# Editing a minibinder against bacterial thioredoxin

The target is a bacterial thioredoxin, a small protein that exchanges disulfide bonds with other proteins. Its binding site combines exposed loops, bearing aromatic and charged side chains, with a neighbouring strand and helices.

Target sequence: MSVPHLTTADYEQKVGDYKKVDKWTFKGERPCLVDFYTTWCVYCKNLNPILDDLKKEFAGKVDFYKVDLDKEPKLEEAYNIRTVPTLLLCRADGSYKQMLGTVSKLELKKIIEKELL

Starting binder, 93 residues: QSPVQRALRIVRRHPAEQRMSMDGRALGGDLGPQEAVRAFLRNLSGVPPERRDRVREAIREVLQNPELAEEFVRELREDQRDLEELLREQRQQ

Here is the predicted structure of the unmutated complex.
Amino acid sequence: MSVPHLTTADYEQKVGDYKKVDKWTFKGERPCLVDFYTTWCVYCKNLNPILDDLKKEFAGKVDFYKVDLDKEPKLEEAYNIRTVPTLLLCRADGSYKQMLGTVSKLELKKIIEKELL
Amino acid sequence: QSPVQRALRIVRRHPAEQRMSMDGRALGGDLGPQEAVRAFLRNLSGVPPERRDRVREAIREVLQNPELAEEFVRELREDQRDLEELLREQRQQ
């Protein structure tokens, strides 16, 4: 099963209120990874099979989502996204970390285990 | 949205490693802000045809106003510092 795409409204429901980053309440049941991408980015396409694999490997432990920045500019602005692909690692306590998405599957797996689990 | 912000969104649709190559060529010399913007734009790639007119319009507005060109270069330098830090942090893992 592929990683689901979120609109800004879906994001507010499933992840958190992007407008209140300093008073943010995480809405998810478990930690999540959000991939900020655009459809015309080759590196973003290379990440897709990696995320599909990791979604299966972390099923029930980490949720995975994608956001198309060309369709969701409010999220781009709120997180000050400076490049694509960018990953947002959201912890259940409401803290989060940005990282660059140009990363191997093995490295990303280690980062997820370290930062989210 | 300002012309600088529109131009920055275009640039920010490129991967960090490509940004570092692009930004280094444009921002590393003693170019004035308008010349730096022109040098940077020569290196843009992958813009879909349906977005090219919007890209050119935002760029033209930035180039026609020295204050906007200066603001754009300042924002690119800030991006470069942030991206360099992120790349360094990830490579230490």

All structures and binding changes described here are computational predictions, not experimental observations. Each variant makes one edit to the running best, initially the starting binder, and is compared with it.

## L87A

Binder Leu87, in helix 5, rests against target Leu100. When L87A is introduced, predicted binding is essentially unchanged. Alanine only grazes Leu100, which neighbouring binder residues may cover well enough. The edit is not kept.

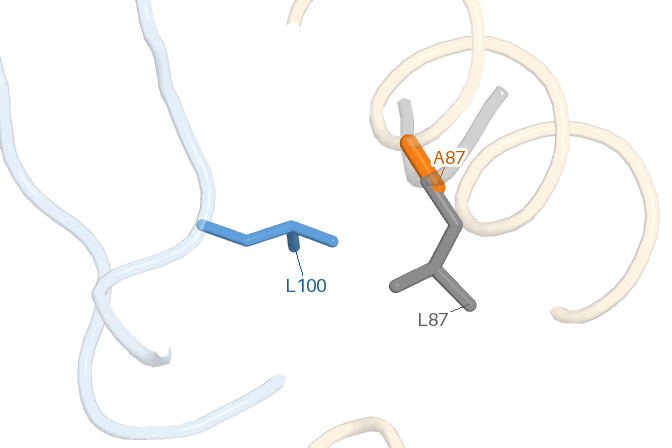
L87A beside target Leu100, with the old side chain gray, the new one orange and the target's residues blue. In every panel, a dashed line is a polar contact in that particular model; the description keeps to bonds found in a majority of the models.

## G46Q

Binder Gly46 lies in a loop, just brushing target Trp40. With G46Q, predicted binding goes down sharply. The model cannot place this variant on the target with confidence, so no contacts are available to explain the loss. Glycine stays.

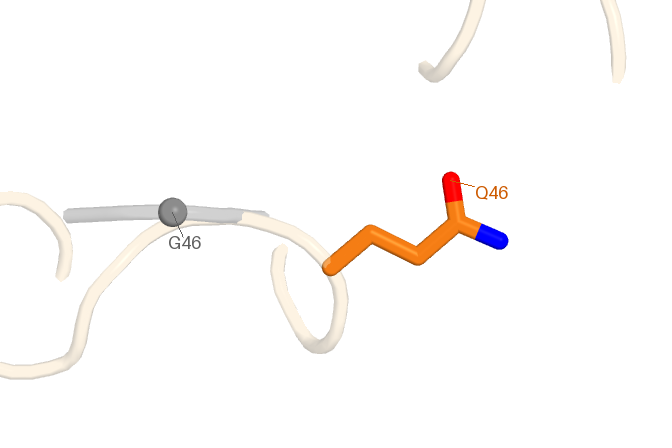
G46Q laid onto the earlier design's pose, with no target residue close enough to draw.

## G46I

The same glycine at the edge of target Trp40 now becomes isoleucine. The G46I variant is expected to bind about as strongly as the running best, and is set aside. Isoleucine also just brushes the ring. Since it is tolerated, size alone is unlikely to explain the glutamine result.

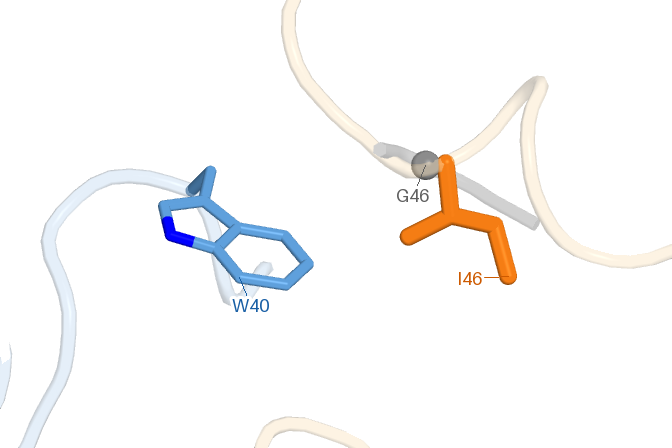
G46I near target Trp40.

## E17Y

Binder Glu17, in helix 2, hydrogen-bonds to target Thr102. When E17Y is introduced, predicted binding is greatly weakened, and no reliable binding geometry emerges. A bulky ring may be a poor substitute for the carboxylate here. Glutamate stays.

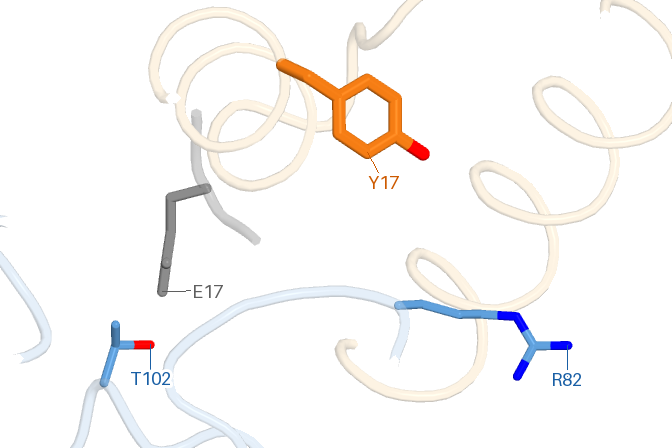
E17Y laid onto the earlier design's pose, with target Arg82 and Thr102.

## H14V

Binder His14, in the loop after helix 1, leans on target Trp40 and makes a backbone hydrogen bond to target Thr83. With H14V, predicted binding goes up. Valine gives up the Trp40 contact but keeps the bond, and binder Arg12 gains a backbone-to-backbone hydrogen bond with Thr83. The smaller, branched side chain may help the two main chains settle together. This variant becomes the running best.

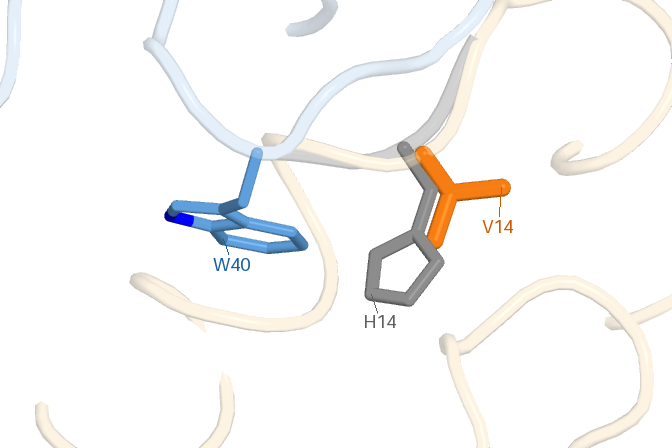
H14V beside target Trp40.

## A16L

Binder Ala16, in helix 2, makes a backbone hydrogen bond to target Thr83 and nestles against Thr83 and Leu100. The A16L variant is expected to bind far less strongly. Leucine keeps these contacts and reaches target Thr102, while binder Glu17 meets target Tyr43. The added contacts do not explain the loss, though a snug position may be overcrowded. Alanine stays.

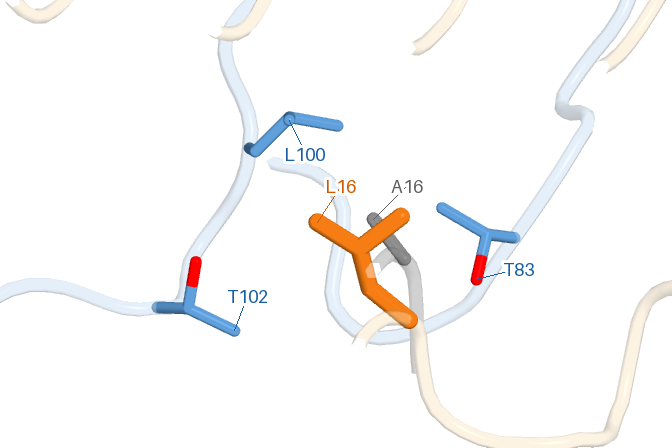
A16L among target Thr83, Leu100 and Thr102.

## R13N

Binder Arg13, in helix 1, lies against target Thr38, Trp40 and Val84 and forms salt bridges with Asp70 and Glu76. When R13N is introduced, predicted binding is greatly weakened. Asparagine keeps the packing partners and hydrogen-bonds to Thr38, but both salt bridges disappear, and binder Arg12's backbone bond shifts from Thr83 to Val84. A short, neutral amide probably cannot satisfy the acidic pair. Arginine stays.

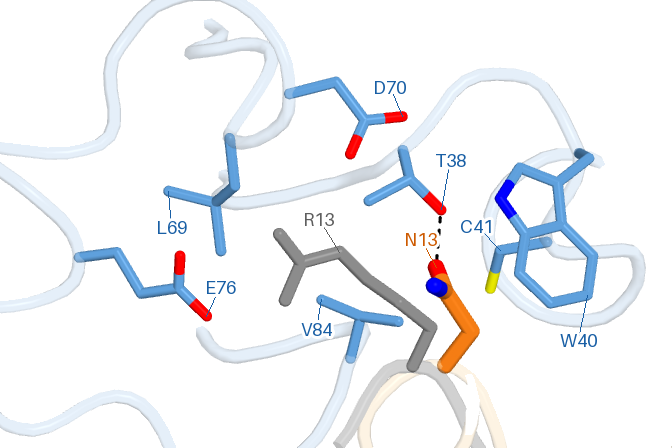
R13N with target Thr38, Trp40, Cys41, Leu69, Asp70, Glu76 and Val84.

## R19Y

Binder Arg19, in helix 2, hydrogen-bonds to the backbone of target Arg82. With R19Y, predicted binding falls steeply, and the model finds no dependable arrangement for the complex. A rigid ring plausibly cannot reach that backbone as flexible arginine does. The edit is dropped.

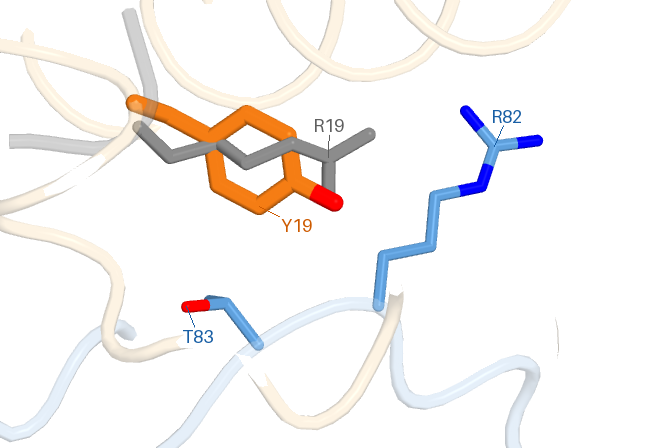
R19Y near target Arg82 and Thr83.

## Q93N

Gln93, the binder's last residue, hydrogen-bonds to target Lys114. The Q93N variant is expected to bind about as strongly as the running best. Asparagine bonds to both Lys114 and Glu115, but hydrogen bonds at an exposed chain end compete with water and may be worth little. Glutamine stays.

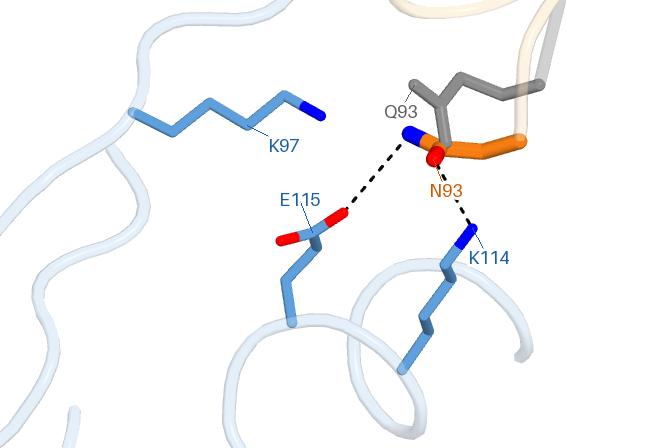
Q93N near target Lys97, Lys114 and Glu115.

## R12E

Binder Arg12, in helix 1, lies against target Arg82 and shares a backbone hydrogen bond with Thr83. When R12E is introduced, predicted binding is greatly weakened, and the binder's placement becomes uncertain. Glutamate might seem a natural partner for Arg82, but arginines can stack despite their like charges, and that packing may matter more here. The edit is dropped.

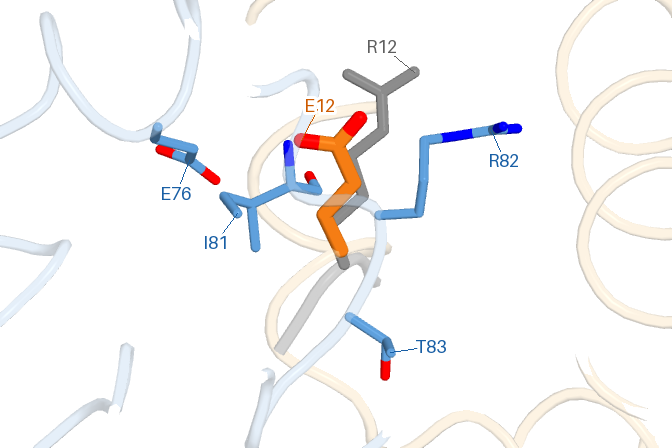
R12E with target Glu76, Ile81, Arg82 and Thr83.

## V11G

Binder Val11, in helix 1, has no lasting contact with the target. With V11G, predicted binding goes down. Glycine makes no steady contact either, but binder Arg12's backbone bond moves from target Thr83 to Val84, while binder Val47 meets Trp40 and binder Leu83 meets Arg82. Glycine tends to loosen helices and may unsettle the interface residues that follow it. Valine stays.

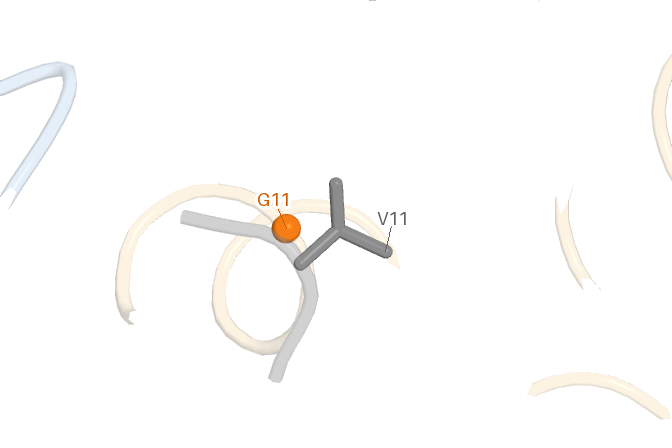
V11G, with no target residue close enough to draw.

## D79A

Binder Asp79, in helix 5, sits against target Arg82 and forms a salt bridge with it. The D79A variant is expected to bind far less strongly. Alanine loses steady contact with the target, and binder Arg12's backbone bond to Thr83 also goes, although binder Glu17 meets Tyr43. The carboxylate probably helps hold this target loop against the binder. Aspartate stays.

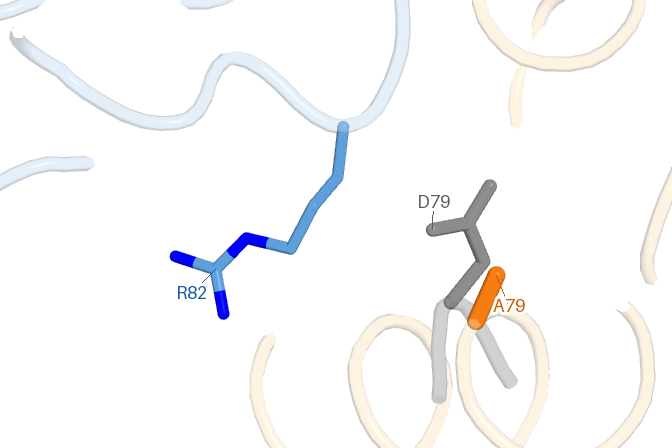
D79A beside target Arg82.

## R51K

Binder Arg51, in helix 4, rests on target Trp40. When R51K is introduced, predicted binding is improved. Lysine keeps that contact and the positive charge, and elsewhere binder Glu78 gains a salt bridge with target Arg82. The slimmer side chain may permit a small shift in seating, though the link is uncertain. This variant, carrying H14V and R51K, becomes the running best.

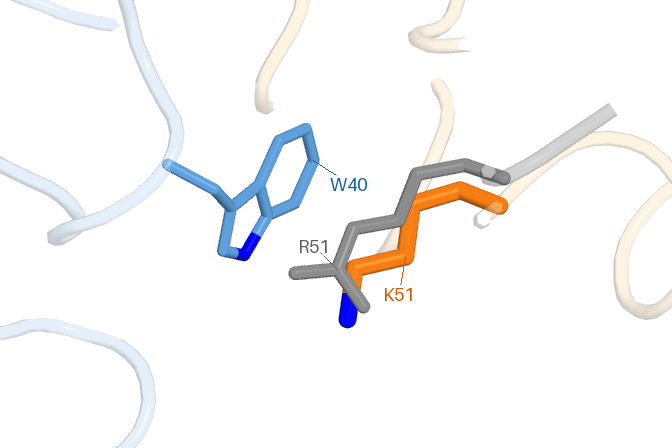
R51K beside target Trp40.

## R13G

In the running best, binder Arg13 touches target Thr38, Trp40, Leu69 and Val84 and pairs with Asp70 and Glu76. With R13G, predicted binding drops sharply. Glycine only skims the site and forms no salt bridges. Binder Glu78 also loses target Arg82, and binder Gln90 loses Met99. As with asparagine, the missing reach and charge are the likely cause. Arginine stays.

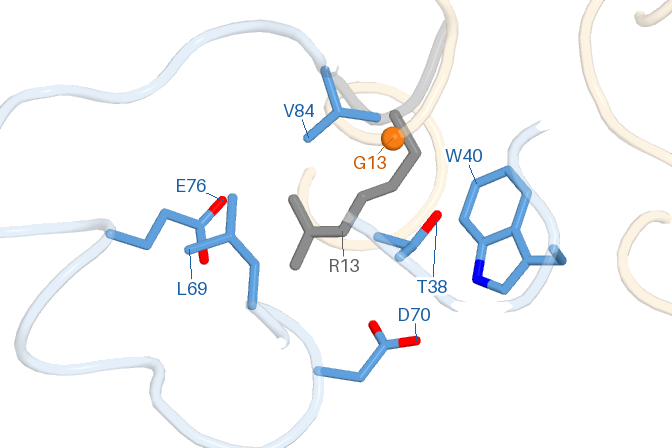
R13G with target Thr38, Trp40, Leu69, Asp70, Glu76 and Val84.

## Q90N

Binder Gln90, in helix 5, contacts target Met99 and Leu100 and hydrogen-bonds to the Leu100 backbone. The Q90N variant is expected to bind more strongly. Asparagine leaves Met99, still touches Leu100, and bonds instead to the backbone of Thr102. The shorter amide may fit this stretch of main chain better, with less flexibility to give up. The edit joins the running best.

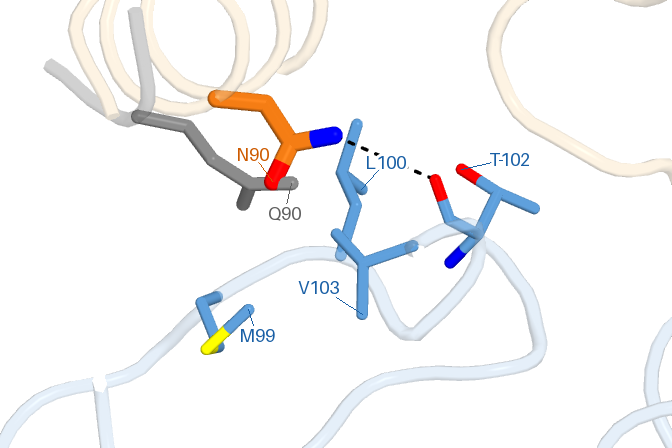
Q90N with target Met99, Leu100, Thr102 and Val103.

## R13G

Glycine again replaces binder Arg13, which has the same packing partners and salt bridges to target Asp70 and Glu76. When R13G is introduced into this running best, predicted binding is greatly weakened. The salt bridges vanish and only glancing contacts remain at this position. A new contact between binder Leu83 and target Arg82 apparently cannot compensate. Arginine stays.

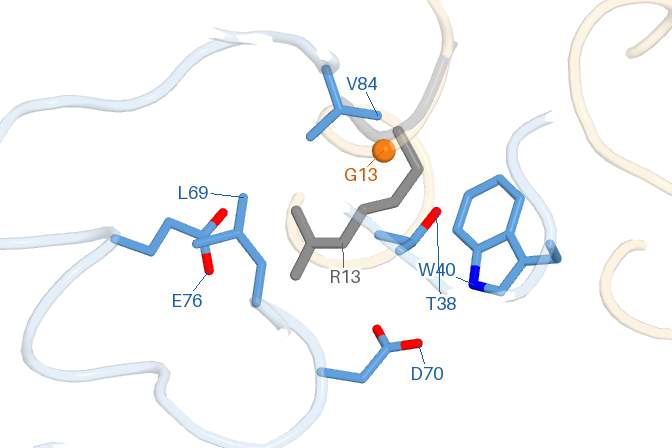
R13G in the Asn90 design, with target Thr38, Trp40, Leu69, Asp70, Glu76 and Val84.

## The final design

The overall best carries H14V, R51K and Q90N. It is predicted to bind far better than the starting binder, and its interface is modelled with confidence.

Final sequence: QSPVQRALRIVRRVPAEQRMSMDGRALGGDLGPQEAVRAFLRNLSGVPPEKRDRVREAIREVLQNPELAEEFVRELREDQRDLEELLRENRQQ

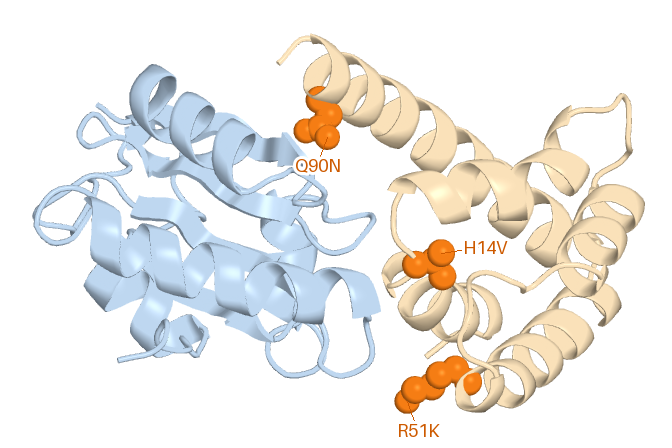
The final complex, with the target pale blue, the binder pale orange and the side chains that differ from the start as orange spheres.

## What this target wants

The predictions favor a long, positive side chain at binder position 13, where arginine lies along target Trp40 and reaches Asp70 and Glu76. Around target Arg82, they favor binder Arg12 for packing, Arg19 for a backbone hydrogen bond and Asp79 for a salt bridge, joined by binder Glu75, Glu78 and Asp82.

Compact residues are favored at binder positions 14 and 16, where valine and alanine make backbone hydrogen bonds with target Thr83. Lysine at binder position 51 suits target Trp40, and asparagine at 90 suits the backbone of target Thr102. Binder Leu86 and Leu87 cover target Leu100, although position 87 tolerates alanine.

The predictions disfavor shortening and neutralizing binder Arg13, reversing the charge at 12 or removing it at 79. They also argue against leucine at 16, tyrosine at 17 or 19, glutamine at 46 and glycine at 11. Extra contacts alone are a poor guide to predicted binding.